A phenylalanine on one of the target's helices offers a binder an aromatic ring to pack against, beside a hydrophobic patch rimmed with charged residues. The target is a NIF system FeS cluster assembly NifU C-terminal domain-containing protein, and the binder is an 83-residue minibinder. All structures here are model-generated, and effects on binding are predicted by scoring them, not measured.

Target sequence: MALYDDVKNVIDKLRPFLQRDGGDCELVAVEDGIVKVRLVGACGSCPGATMTLKNGIERALKEELPGQIVEVQQVR

Starting binder: SSSPSDADLFELYDEGERLLKRLADENGLDEDDLDSLQSRFFTFYLLLIIRYQKQGSPDAPRRIAAEMRAFIEREVAKAKASR

Predicted complex (target, then binder):
Amino acid sequence: MALYDDVKNVIDKLRPFLQRDGGDCELVAVEDGIVKVRLVGACGSCPGATMTLKNGIERALKEELPGQIVEVQQVR
Amino acid sequence: SSSPSDADLFELYDEGERLLKRLADENGLDEDDLDSLQSRFFTFYLLLIIRYQKQGSPDAPRRIAAEMRAFIEREVAKAKASR
């Protein structure tokens, strides 16, 4: 099973909560342990949310897929 | 099933956010402190969802609620002590 699919499964569990707040997270790529996501739709109640969300996703991925994740990067 | 549903998780999050707001108000924390605490709470809650839902813990809602409350109480206390 490719790492992309494992990462996608984790991100997909978070999407309902992001979508309730008016946002979303699209998985763009997984390359050499670098997870590239596009954060879509800013929620008005989450100022500075991009950094907080990126860090939260990164920590979650590292806990669930230990040794496989280098970092999460937001892409346009 | 043994895993919490999305509706259960939304209800737990909403309960935690209400607790956070109540404790922040009781401890005289301002809006900037509350915003910071809400961001940290959101991140912590995402980690709990992934940990317990993916592992299939049979009492995950109870454990999530307990860890959530403990986190909130600690963070409010730390924010107050920093004032």
């Amino acid at each position: 099973m490719a790492l992309y699919d494992d990462v996608k499964n984790v991100i997909d569990k978070l999407r309902p909560f992001l979508q309730r707040d008016g946002g979303d997270c699209e998985l763009v790529a997984v390359e050499d342990g670098i997870v590239k996501v596009r954060l879509v739709g800013a929620c008005g109640s989450c100022p500075g949310a991009t950094m907080t969300l990126k860090n939260g996703i990164e920590r979650a991925l590292k806990e669930e897929l230990p040794g496989q994740i280098v970092e999460v990067q937001q892409v346009r | 099933s043994s895993s919490p549903s999305d509706a259960d998780l939304f209800e737990l999050y909403d309960e935690g956010e209400r607790l956070l707001k109540r404790l922040a108000d009781e401890n005289g924390l301002d809006e900037d402190d509350l915003d910071s605490l809400q961001s940290r709470f959101f991140t912590f809650y995402l980690l709990l969802i992934i940990r317990y839902q993916k592992q299939g813990s049979p009492d995950a809602p109870r454990r999530i609620a307990a860890e959530m409350r403990a986190f909130i109480e600690r963070e409010v206390a730390k924010a107050k002590a920093s004032r």

The binder's first helix meets that phenylalanine, target F17, and nearby R20, while its second lies across target L14, L18 and A60. Each candidate changes the binder and is compared with the incumbent, the best design so far.

The first candidate makes D14→Y and I49→E, where D14 forms a salt bridge with target R20 and I49 packs against target F17. It scores below the starting design, with no reliable pose. Removing an ion pair and putting a carboxylate beside an aromatic ring could each be costly.

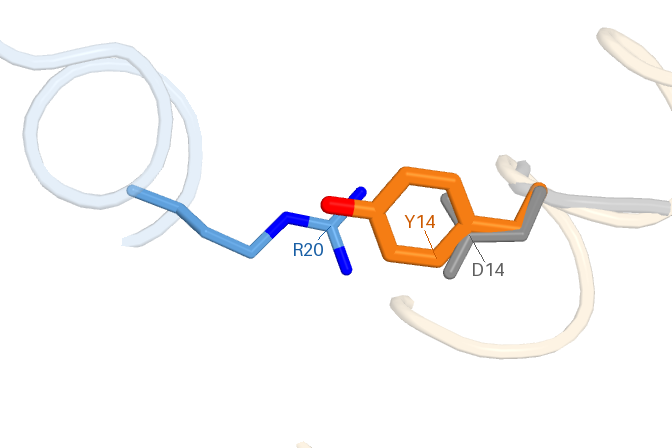
D14→Y near target R20, overlaid on the earlier pose, with the old side chain gray, the new one orange and target residues blue. Dashes in these pictures mark polar contacts in a single prediction; some don't hold up in repeat predictions, and the text doesn't count them.

Next come L9→P, at another contact with target F17, and R51→E, at a salt bridge with target E63. The pair is predicted to diminish binding, and the binder's placement is uncertain. Proline may disrupt the first helix, and glutamate would face a like charge.

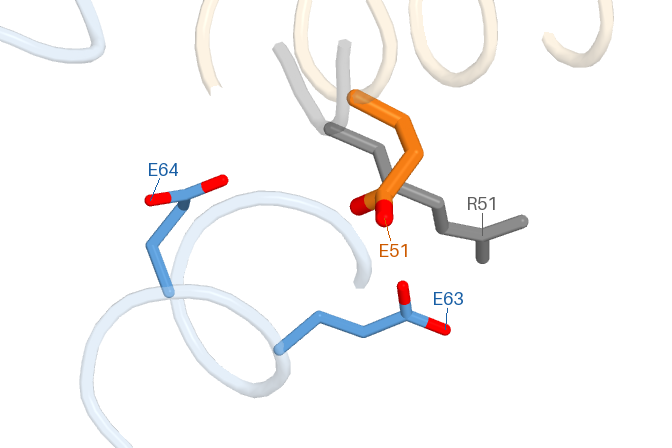
R51→E with target E63 and E64.

L47→V, I49→M and I50→K alter the second helix, where L47 touches target R59 and A60, I49 touches F17, and I50 touches V10, L14 and E64. This candidate scores below the incumbent and yields no trustworthy pose. Lysine among hydrophobic neighbors is a plausible culprit, though the changes cannot be separated.

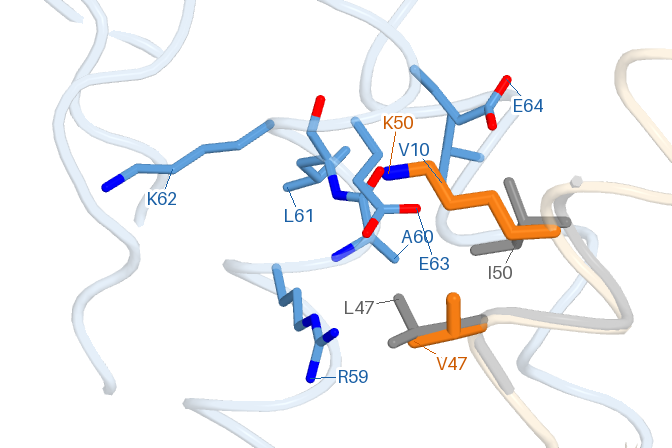
I50→K and L47→V overlaid on the earlier pose, with target V10, R59, A60, E63 and E64.

T43→A trims a residue that grazes target T52 and G56, while R51→K shortens the partner of target E63. Predicted binding is essentially unchanged, so the starting design stays. Alanine makes the same light contact, and lysine finds no lasting partner, suggesting that this salt bridge is dispensable.

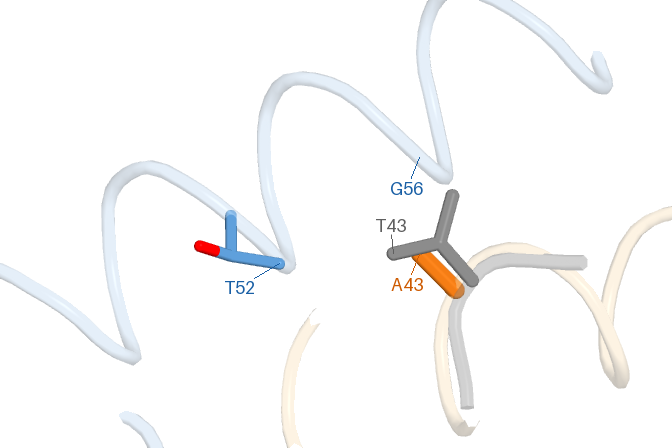
T43→A with target T52 and G56.

Y13→R, I50→L and Q53→D come together. Y13 brushes target R20, I50 rests on target V10, L14 and E64, and Q53 has no stable contact. The candidate scores above the incumbent and replaces it. R13 pairs with target D21, despite lying near the positive R20, and D53 pairs with target K13. L50 extends its packing to target K13 and A60, while binder R51 loses its bridge. Complementary charge and a better hydrophobic fit may both contribute.

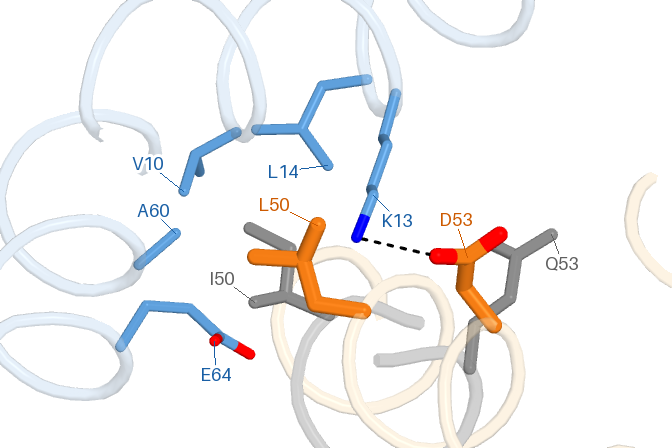
I50→L and Q53→D with target V10, K13, L14, A60 and E64.

R40→E reverses a charge with no regular partner, and L47→I reshapes a residue lying on target R59, A60 and E63. Together they are predicted to boost binding, and both are kept. E40 forms a salt bridge with target R59, while I47 retains only A60 and E63. The new ion pair is the likelier explanation, although it is not tested alone.

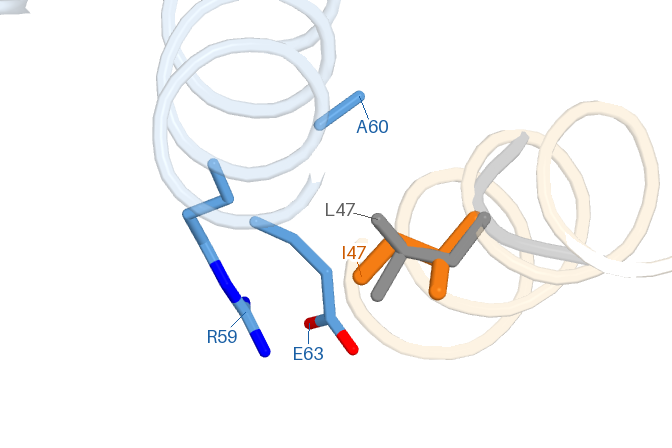
L47→I with target R59, A60 and E63.

The next candidate combines T43→Q, Y45→F and L50→W. T43 sits against target G56 and R59, Y45 against F17, and L50 against V10, K13, L14 and E64. It scores far below the incumbent. F45 keeps its contact, Q43 hydrogen-bonds to target R59, and W50 hydrogen-bonds to target E64 but leaves L14. The indole may be too large for the leucine's place, a cost that added hydrogen bonds need not repay.

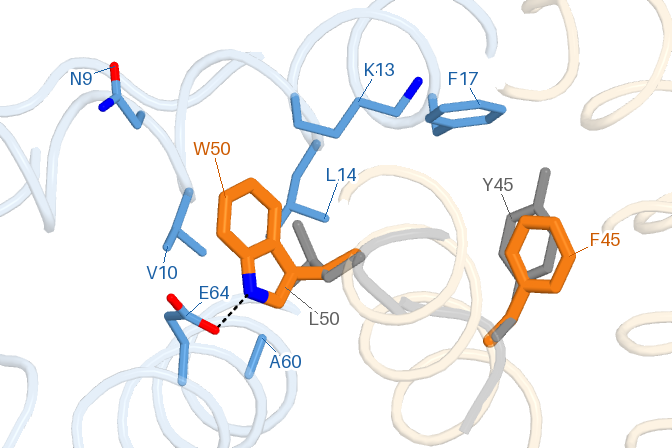
L50→W and Y45→F with target V10, K13, L14, F17 and E64.

I49→M and L50→Y replace neighbors that share target L14, with I49 also touching F17 and L50 reaching V10, K13 and E64. Predicted binding is sharply diminished, and no dependable pose emerges. A second aromatic at position 50 hints again at a size limit, but the methionine could also be responsible.

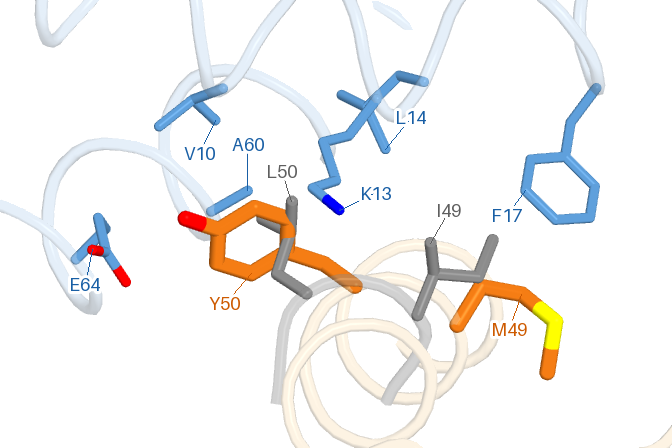
L50→Y and I49→M with target V10, K13, L14, F17, A60 and E64.

I49→M, at the contact with target L14 and F17, is now paired with T43→L, beside target G56 and R59. The result scores far below the incumbent. M49 loses L14, L43 trades R59 for T52, and binder F42, L46 and D53 also shed packing. Since glycine lets a helix approach closely, a larger residue opposite target G56 may wedge the surfaces apart.

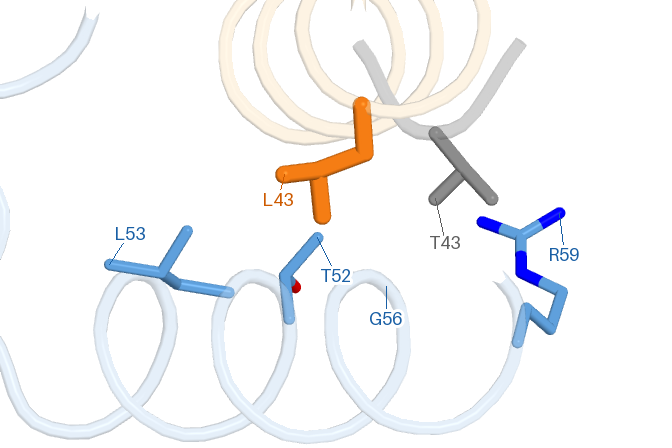
T43→L with target T52, L53, G56 and R59.

F10→I and F42→W exchange two phenylalanines, the first lying on target P16, F17 and R20, the second on target L18, T52 and L53. This is predicted to diminish binding. I10 gives up P16, and W42 leaves T52 while reaching C46 and P47. Phenylalanine may simply fit one or both places better.

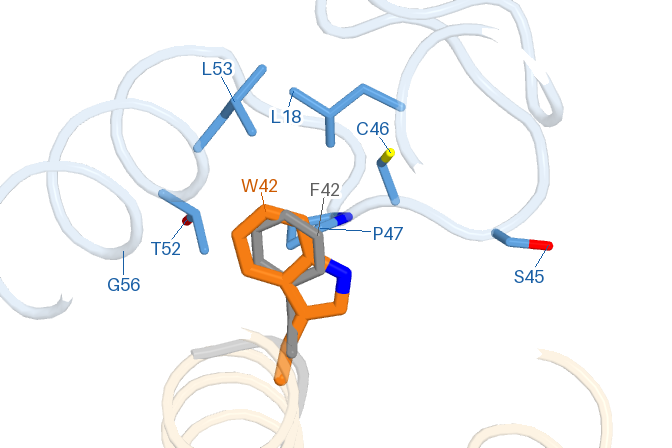
F42→W with target L18, C46, P47, T52 and L53.

A7→R changes a residue with no steady contact, and S39→A removes a hydrogen bond to target T52. Scoring above the incumbent, this candidate takes over. R7 finds no partner, A39 only skims T52, and binder L46 gains target I57. These contacts do not readily explain the gain, though alanine's preference for helices might help.

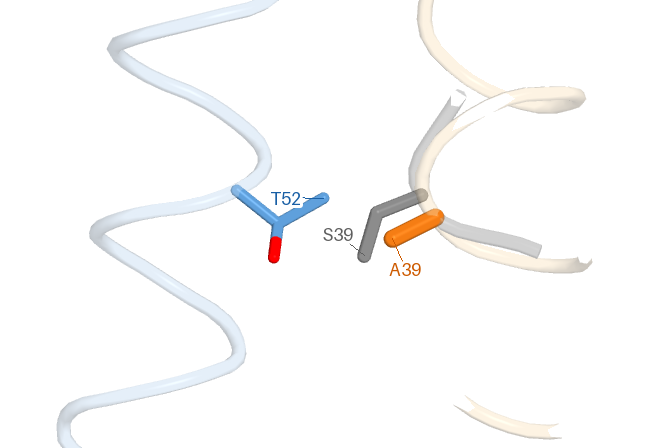
S39→A with target T52.

D6→E, F42→Y and I47→M follow. D6 touches target F17, F42 covers target L18, T52 and L53, and I47 now meets only target E63. The candidate scores level with the incumbent, which stays. E6 keeps F17 and M47 adds R59, but Y42 holds only T52 and binder Y45 slips off F17. Gains and losses may cancel.

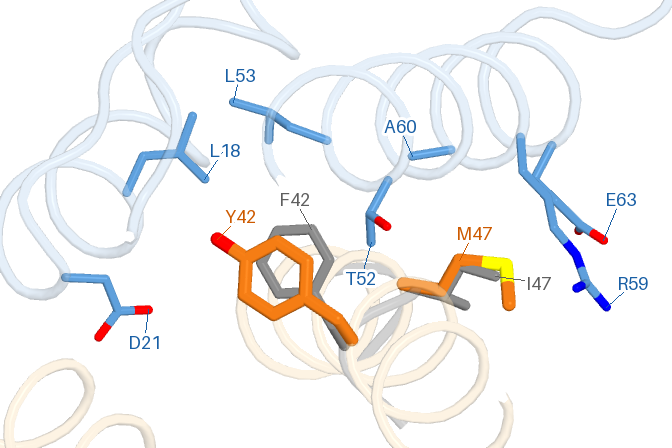
F42→Y and I47→M with target L18, T52, L53, R59 and E63.

L9→W and Y45→F alter two contacts with target F17, while K54→Y replaces a lysine paired with target E64. The trio scores below the incumbent. W9 stays on F17, but F45 and Y54 lack stable contacts, and binder D6 also leaves the ring. The lost salt bridge and thinner cover of F17 are both plausible causes.

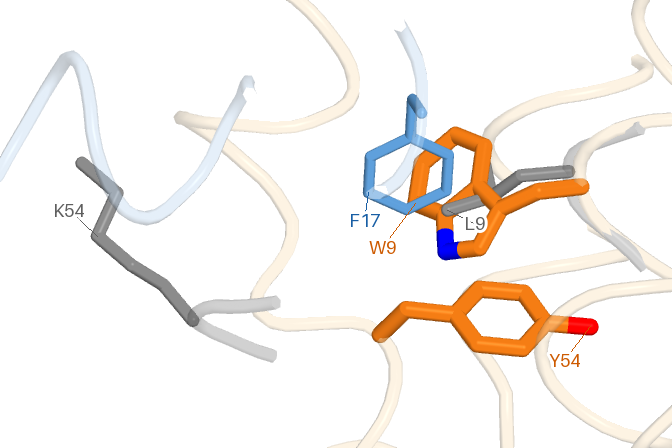
K54→Y and L9→W with target F17, the old binder overlaid on the new pose.

T43→A returns, with the threonine now against target G56 and R59, alongside Q55→D at a loop position without a consistent contact. The pair is predicted to boost binding and is carried forward. A43 packs on R59 and D55 remains unengaged. Binder F10 gains a backbone hydrogen bond to target R20, and binder R13 no longer crowds that arginine. A small side chain may allow better seating, but the earlier candidate with A43 was neutral, so D55 or the altered surroundings may matter.

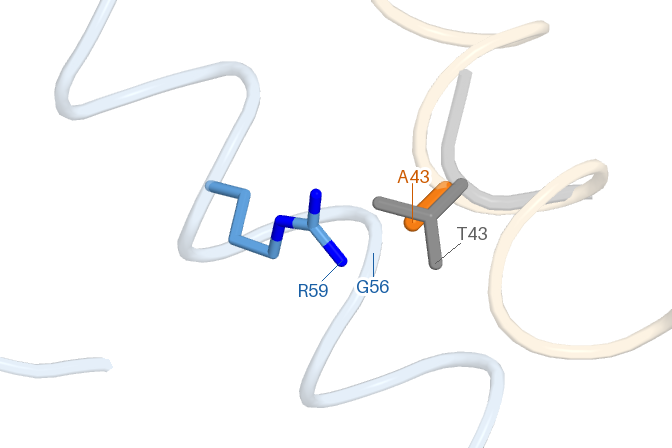
T43→A with target G56 and R59.

E40→Y replaces the partner of target R59, and F42→Y adds a hydroxyl to the ring on target L18, T52 and L53. Predicted binding is diminished. Y40 makes no lasting contact, Y42 trades T52 for a hydrogen bond to target D21, and binder F10 loses its backbone bond. Because Y42 appeared earlier in a neutral candidate, the missing salt bridge is the stronger suspect.

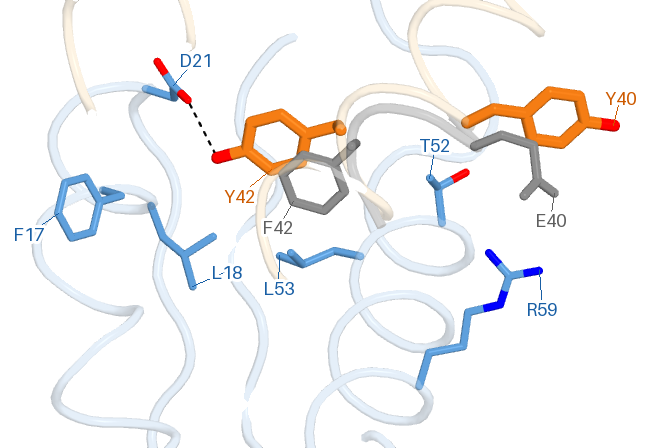
F42→Y and E40→Y with target L18, D21, T52, L53 and R59.

E17→M, E31→R and G56→P change binder residues in the first helix, second helix and loop, none in steady touch with the target. This candidate scores below the incumbent. The replacements are equally unengaged, though binder R13 again approaches target R20. The contacts explain little, and proline might strain the loop.

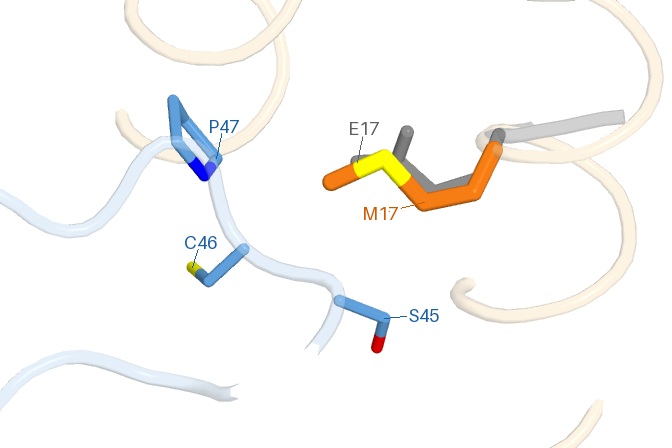
E17→M with target S45, C46 and P47.

The best design therefore carries A7→R, Y13→R, S39→A, R40→E, T43→A, L47→I, I50→L, Q53→D and Q55→D. It scores far above the start, with a confidently modelled interface.

Final binder: SSSPSDRDLFELRDEGERLLKRLADENGLDEDDLDSLQAEFFAFYLILILRYDKDGSPDAPRRIAAEMRAFIEREVAKAKASR

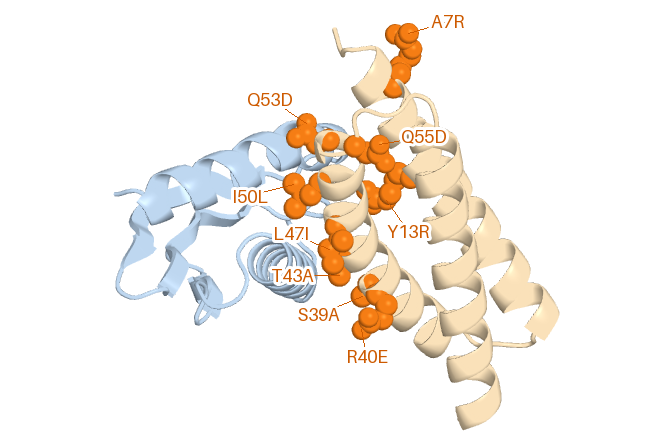
The final complex, with the target pale blue, the binder pale orange and side chains that differ from the start as orange spheres.

The predictions favor a hydrophobic center, although no change was tested alone. Binder L9, F10, Y45 and I49 surround target F17, while L46, I49 and L50 cover target L14, and F42 rests on target L18, T52 and L53. Position 50 suits a medium aliphatic side chain, and position 43, near target G56 and R59, suits a small one.

At the rim, the predictions favor opposite charges: binder D14, E40 and D53 against target R20, R59 and K13, and binder R13 and K54 against target D21 and E64. Binder R51 pairs with target E63 again in the final model, but that bridge appears less important. They disfavor candidates with charges at binder positions 49 or 50, aromatics at 50, methionine at 49, larger residues at 43, the prolines tried, or tyrosine in place of a salt bridge.